This site asks a binder to cover a mixed surface: strands rich in arginine, whose charges need water or a partner, beside a loop with hydrophobic side chains and exposed backbone. The target is an L1 transposable element RRM domain-containing protein from Poecilia formosa, possibly just one domain of it, and the binder is a 67-residue helical miniprotein.

Target sequence: PNITNLFSEVVKMRNMLQSVVADVSTIKQATSEAETRISRLEDTSERLHTAVGERSKLTEAMLDRMQALENHSKRNNVRVIGLKETIGTDGTLLSCARKMLTEGLGVRDDAEFEIERAHRAFAPLPDPNRAPVLIRFLRQSARDKVIMAAKEKRGFEWQDCRPSVFPDMTKELAEKRKAFTAVKKKLQE

Starting binder: PLDFTPEEFADHYENLFAGYSDEELDEAIEDAREFIEENEGSLSEEELEYYRAAYRRMRAMREARAQ

Here is the predicted structure of the unmutated complex.
Amino acid sequence: PNITNLFSEVVKMRNMLQSVVADVSTIKQATSEAETRISRLEDTSERLHTAVGERSKLTEAMLDRMQALENHSKRNNVRVIGLKETIGTDGTLLSCARKMLTEGLGVRDDAEFEIERAHRAFAPLPDPNRAPVLIRFLRQSARDKVIMAAKEKRGFEWQDCRPSVFPDMTKELAEKRKAFTAVKKKLQE
Amino acid sequence: PLDFTPEEFADHYENLFAGYSDEELDEAIEDAREFIEENEGSLSEEELEYYRAAYRRMRAMREARAQ
Repeated sequence: PNITNLFSEVVKMRNMLQSVVADVSTIKQATSEAETRISRLEDTSERLHTAVGERSKLTEAMLDRMQALENHSKRNNVRVIGLKETIGTDGTLLSCARKMLTEGLGVRDDAEFEIERAHRAFAPLPDPNRAPVLIRFLRQSARDKVIMAAKEKRGFEWQDCRPSVFPDMTKELAEKRKAFTAVKKKLQE
Repeated sequence: PLDFTPEEFADHYENLFAGYSDEELDEAIEDAREFIEENEGSLSEEELEYYRAAYRRMRAMREARAQ
């Protein structure tokens, strides 16, 4: 009885060992397949990461070019703050802007001094009585003369206002950097 | 918080733009659109409602001229 029981236990142990060996073999195969799949995923992830990085660089380059183009298009602009909003409401804003710059600021009205367009604009601190005027000069040289004259005068009066004249491009870019944290779809230089 | 409504704000800008040529109005509309887009992240929805009302009024003025 003891020899028969011992043999029976040895057979049970052998069967258990065979089952464990089979399970280990199955696990080894599954592990090998998982390692292969992980390796392929790592390769794909690397390629995607590289592709995203290249697209990000292209996007940044495109945004830089847009900002450069926007700044280039604004090189002929100034913004005037403090000109009474009743001025130019009858469709004479361009001629009023010309008179303000020649009579108030003292800029000579010659052939190089030509205003292409003028219009009122929005501003971040809403005051309906203080809408700024954007003036677009035909020539950058005219715009530069106006900026220089404004700096030299350090203030002037015209038609009971004290207008202030600022460049559009440099100041606006600095304000954008301080005021905003998100990339915009706008055209920028 | 302001002493006037968005429609009163729009009325004000309509008066400012009343004498504009079609080209001047087109440029002002584009500038207004850019202003709203650039400031959507920094202005409150209350403030934006005022500028959007004015912008809609400017668009309506321009459309009326095209008829």

All structures and outcomes here come from computational prediction, not measurement. Each mutant is built on the best design so far, called the template, and compared with it. Replacements are always in the binder.

## Phe17 to Tyr

Replacing Phe17 with Tyr in helix 1 leaves predicted affinity about the same. The ring still rests against target Arg120, and the new hydroxyl hydrogen-bonds to that residue's backbone. The bond may only repay the cost of taking the hydroxyl out of water. The template is unchanged.

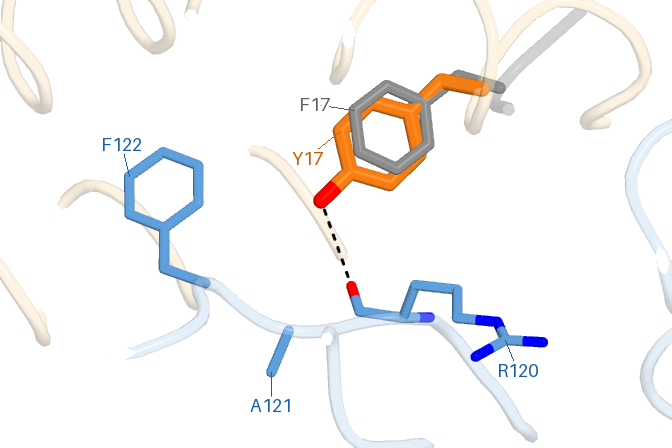
Phe17 to Tyr near target Arg120, Ala121 and Phe122, with the old side chain gray, the new one orange and target residues blue. The close-ups each come from a single predicted structure, whose polar contacts are dashed; a bond that most other predictions lack is treated as absent in the text.

## Tyr13 to Lys, Gly19 to Leu, Glu38 to Thr

With Tyr13 to Lys, Gly19 to Leu and Glu38 to Thr, the mutant scores below the template and is set aside. It cannot be placed reliably on the target, so only the old contacts offer clues. Tyr13, in helix 1, lies against target Phe122 and Ala131, a nonpolar spot that probably suits lysine poorly. The other two replacements could also contribute.

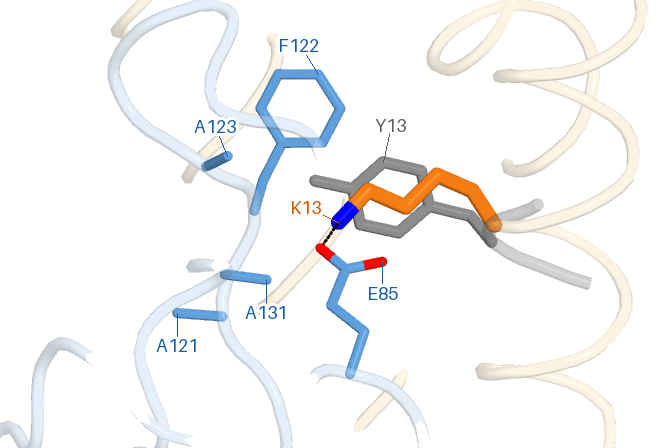
Tyr13 to Lys, with target Glu85, Ala121, Phe122, Ala123 and Ala131.

## Tyr20 to Leu, Glu38 to Leu, Ala54 to Lys

Changing Tyr20 to Leu, Glu38 to Leu and Ala54 to Lys is predicted to weaken binding, and the binding mode becomes uncertain. Loop residue Tyr20 had touched target His119 and hydrogen-bonded to the Arg120 backbone, a bond leucine's side chain cannot make. Lys54 puts a long, charged group where alanine met target Phe122. Any relief from moving the Glu38 charge away from target Glu70 and Glu172 is apparently outweighed, and the template stays.

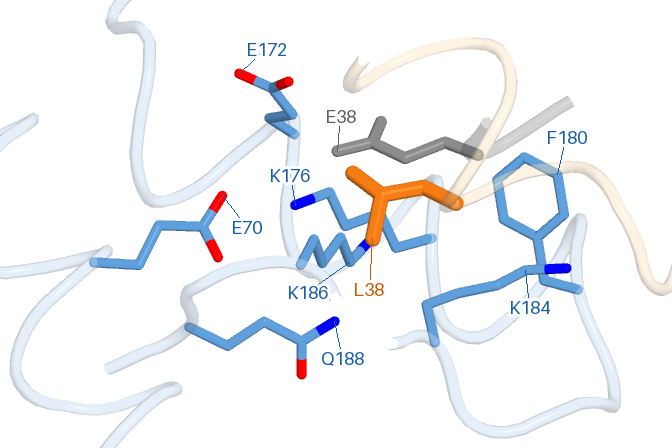
Glu38 to Leu, with the mutant laid onto the earlier design's pose and target residues including Glu70 and Glu172.

## Phe9 to Tyr, Phe17 to Tyr, Glu27 to Phe

The combination of Phe9 to Tyr, Phe17 to Tyr and Glu27 to Phe comes out ahead in the prediction and becomes the template. In helix 1, Phe9 had touched target Pro126, whereas Tyr9 meets Leu125 and Pro128 and hydrogen-bonds to the Ala123 backbone. Tyr17 again bonds to the target Arg120 backbone. In helix 2, Phe27 gives up a salt bridge to target Arg117 but stays against it, a common arrangement for a ring and an arginine. Since Tyr17 alone was neutral, positions 9 and 27 are the likelier sources of the gain, though neither is isolated.

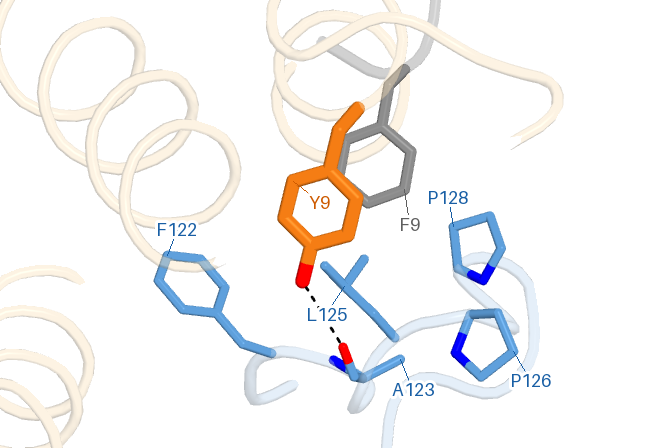
Phe9 to Tyr, with target Phe122, Ala123, Leu125, Pro126 and Pro128.

## Ala32 to Lys

Ala32 to Lys, in helix 2, sharply decreases predicted affinity and is dropped. The alanine methyl sits against target Phe122, and with lysine there the model finds no dependable arrangement. The space probably cannot hold a long, charged side chain.

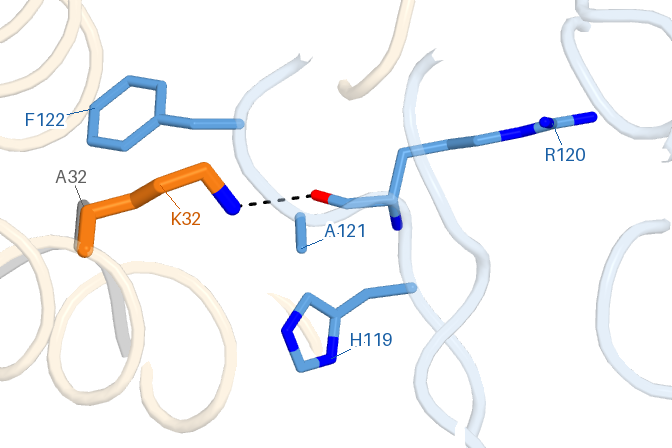
Ala32 to Lys beside target His119, Arg120, Ala121 and Phe122.

## Tyr9 to Met, Tyr13 to Ser, Ser42 to Trp

Together, Tyr9 to Met, Tyr13 to Ser and Ser42 to Trp are strongly disfavored by the calculation, which yields no trustworthy complex. In the template, which is retained, both tyrosines hydrogen-bond to the target backbone at Ala123, and Tyr13 also covers Phe122. Loop residue Ser42 bonds to target Lys171. Losing two rings plausibly strips much of the interface, but the blame cannot be divided.

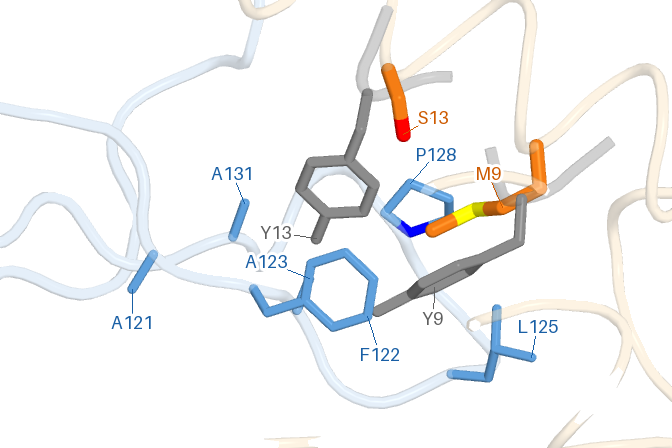
Tyr9 to Met and Tyr13 to Ser along target Ala121, Phe122, Ala123, Leu125 and Pro128.

## Glu34 to Ala

The Glu34 to Ala mutant scores level with the template and is not carried forward. Neither side chain makes a lasting target contact from this helix 2 position, which fits the flat result.

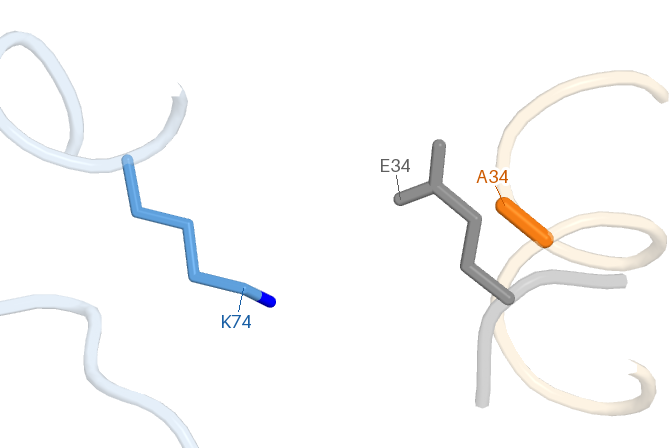
Glu34 to Ala, shown with target Lys74.

## Tyr20 to Trp

On replacing Tyr20 with Trp, the design falls far behind in the prediction, so the tyrosine stays. Tyr20 lies against target His119 and reaches the Arg120 backbone, while the mutant has no convincing docked position. Given the earlier leucine mutant, this spot seems to need tyrosine's particular shape or hydroxyl, beyond a merely hydrophobic or aromatic group.

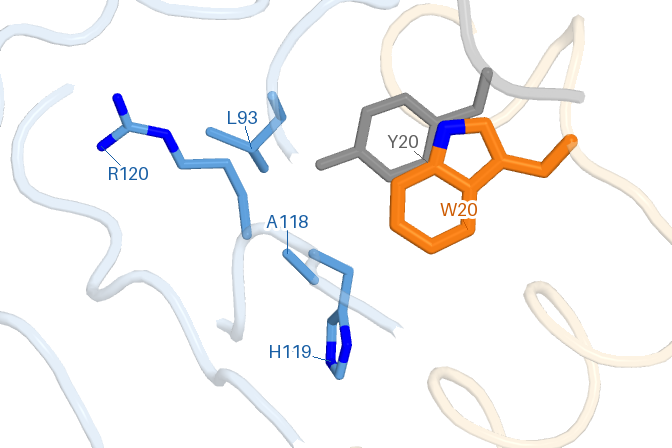
Tyr20 to Trp among target Leu93, Ala118, His119 and Arg120.

## Ala32 to Tyr, Tyr55 to Met

Predicted affinity decreases with Ala32 to Tyr and Tyr55 to Met, and the pair is discarded. The binder's placement is again uncertain. Tyr55, in helix 3, only grazes target Phe122, so crowding at position 32 is the more plausible cause, consistent with the lysine result.

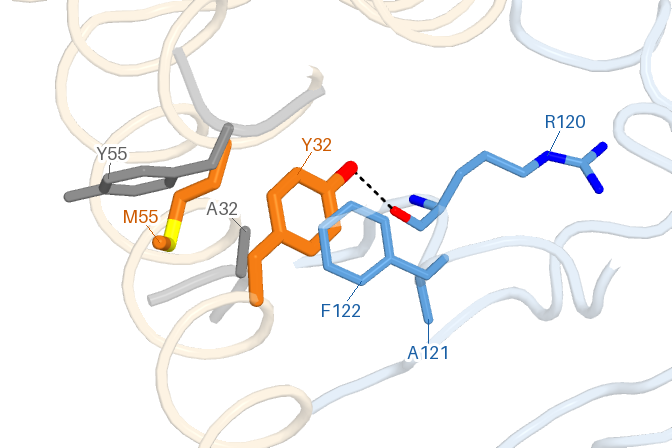
Ala32 to Tyr and Tyr55 to Met near target Arg120, Ala121 and Phe122.

## Tyr13 to Phe

Tyr13 to Phe is predicted to strengthen binding, making this mutant the template. Hydrogen bonds to the target backbone at Ala121 and Ala123 disappear, but the ring keeps Phe122 and Ala131 and adds nonpolar contact with Ala123. Binder Leu16 also reaches target Arg120. The ring therefore appears to matter more than its hydroxyl.

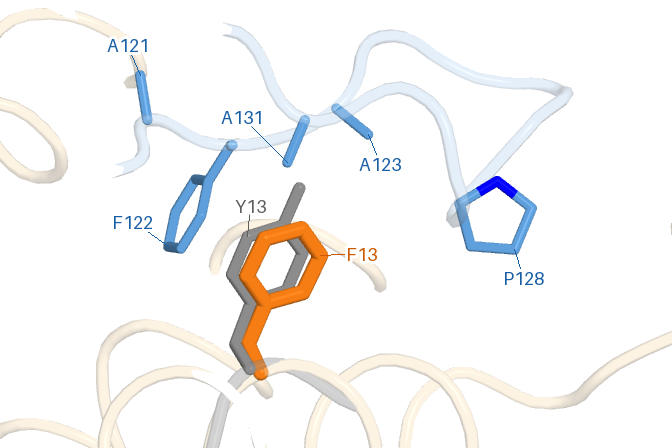
Tyr13 to Phe, with target Ala121, Phe122, Ala123, Pro128 and Ala131.

## Asp31 to Asn, Phe35 to Ala

A mutant carrying Asp31 to Asn and Phe35 to Ala, both in helix 2, scores far below the template and is not kept. No reliable complex emerges. Asp31 forms a salt bridge with target Arg79, which neutral asparagine cannot reproduce. Phe35 only brushes target Phe122 in this template, but its bulk may support the binder's fold, so either loss could be responsible.

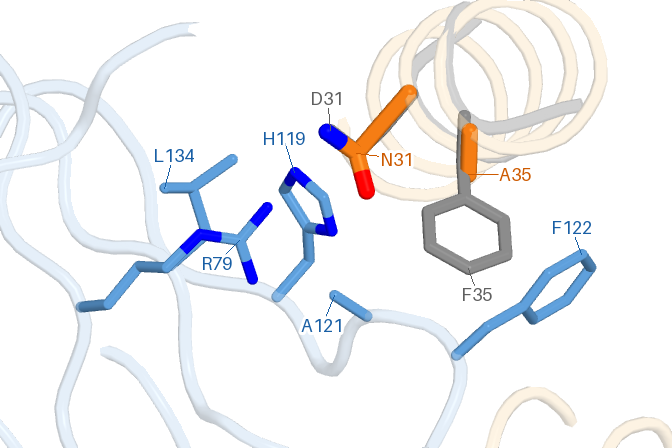
Asp31 to Asn and Phe35 to Ala facing target Arg79, His119, Ala121, Phe122 and Leu134.

## Gly19 to Thr, Glu24 to Asp

With Gly19 to Thr and Glu24 to Asp, predicted affinity increases, and both enter the template. Gly19, in the loop after helix 1, scarcely reached target Thr89 and Gly91, whereas threonine hydrogen-bonds to the Thr89 backbone. Position 24, in helix 2, has no consistent target contact before or after. The new bond is a reasonable explanation, though it is not tested alone.

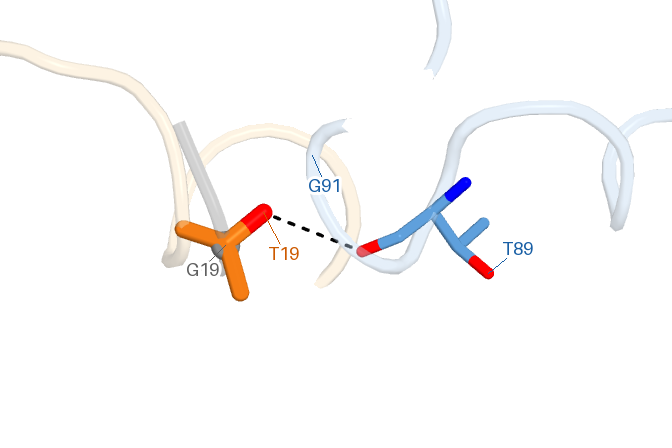
Gly19 to Thr beside target Thr89 and Gly91.

## Phe13 to Tyr, Ala53 to Thr

Phe13 to Tyr with Ala53 to Thr is favored by the calculation and becomes the template. Tyr13 regains its bonds to the target backbone at Ala121 and Ala123, while position 53, in helix 3, remains off the interface. Elsewhere, binder Asp24 gains a salt bridge to target Arg117, binder Phe27 extends to target His119 and Leu134, and binder His12 loses its hydrogen bonds. Because removing this same hydroxyl helped earlier, its value may depend on context, or Thr53 may act indirectly. The contacts do not settle which.

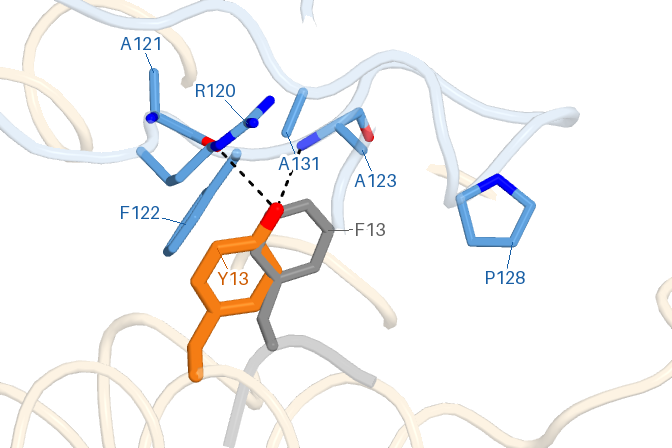
Phe13 to Tyr, with target Arg120, Ala121, Phe122, Ala123, Pro128 and Ala131.

## Glu23 to Tyr, Ala32 to Val, Ala54 to Ile

Introducing Glu23 to Tyr, Ala32 to Val and Ala54 to Ile is predicted to weaken binding greatly, and the template stands. The model cannot settle on a docking geometry. Glu23, in helix 2, is at the fringe of target Arg117, but both alanines touch target Phe122. Branched side chains probably crowd that ring, suggesting that even uncharged bulk fits poorly.

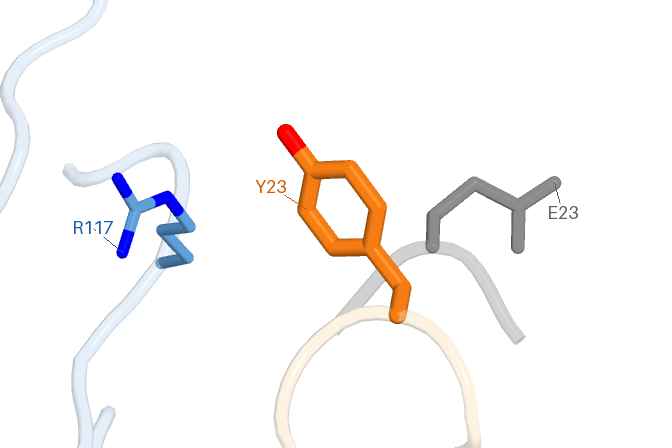
Glu23 to Tyr, shown with target Arg117.

## Glu34 to Asp, Tyr50 to Arg

The pairing of Glu34 to Asp and Tyr50 to Arg comes out far behind in the prediction and is not adopted. Asp34 keeps the salt bridge to target Lys74 that Glu34 makes in this template, and remains near target Glu70. In helix 3, Arg50 largely loses the contact Tyr50 had with target Leu125. Binder Phe4 also loses Leu125, and binder Tyr51 loses target Phe122. Weaker hydrophobic cover of the loop is the likelier cause, although the replacements are not separated.

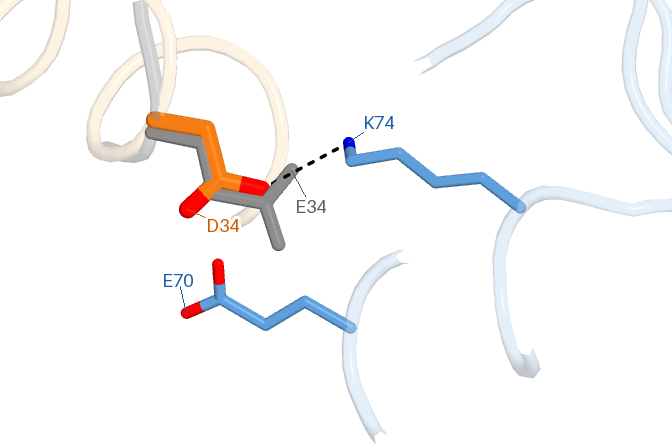
Glu34 to Asp near target Glu70 and Lys74.

## The resulting design and the target's preferences

The best design is the template produced by Phe13 to Tyr and Ala53 to Thr. It scores far above the start, with a confidently predicted interface, and differs from it by Tyr9, Tyr17, Thr19, Asp24, Phe27 and Thr53.

Final binder: PLDFTPEEYADHYENLYATYSDEDLDFAIEDAREFIEENEGSLSEEELEYYRTAYRRMRAMREARAQ

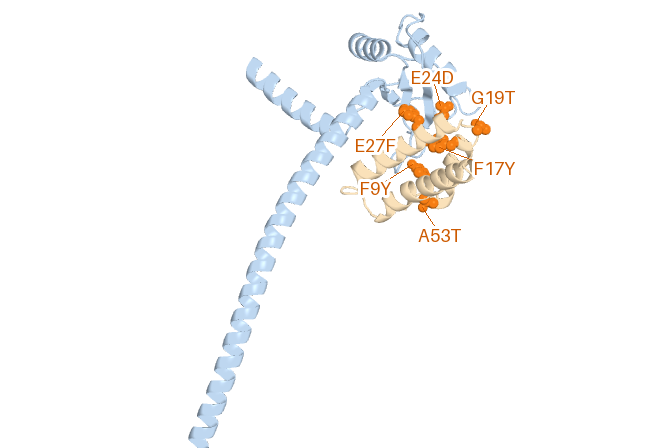
The final complex, with the target pale blue, the binder pale orange and side chains that differ from the start as orange spheres.

The predictions favor a binder that surrounds target Phe122 with aromatic rings and small side chains. Binder position 13 suits Tyr or Phe, while positions 32 and 54 do best as alanine, with the clearest evidence at 32. Binder Tyr9, Tyr50 and Tyr51 cover target Leu125, and hydroxyls at 9, 13 and 17 reach exposed target backbone, though an added hydrogen bond does not guarantee a gain.

Along the target's strands, the favored designs keep binder Tyr20 against His119, Phe27 against Arg117 and Leu134, and Asp31 paired with Arg79. The calculations argue against adding bulk or charge next to target Phe122, replacing binder Tyr20, neutralizing binder Asp31 while trimming Phe35, or exchanging the rings that cover the target loop for polar or charged side chains.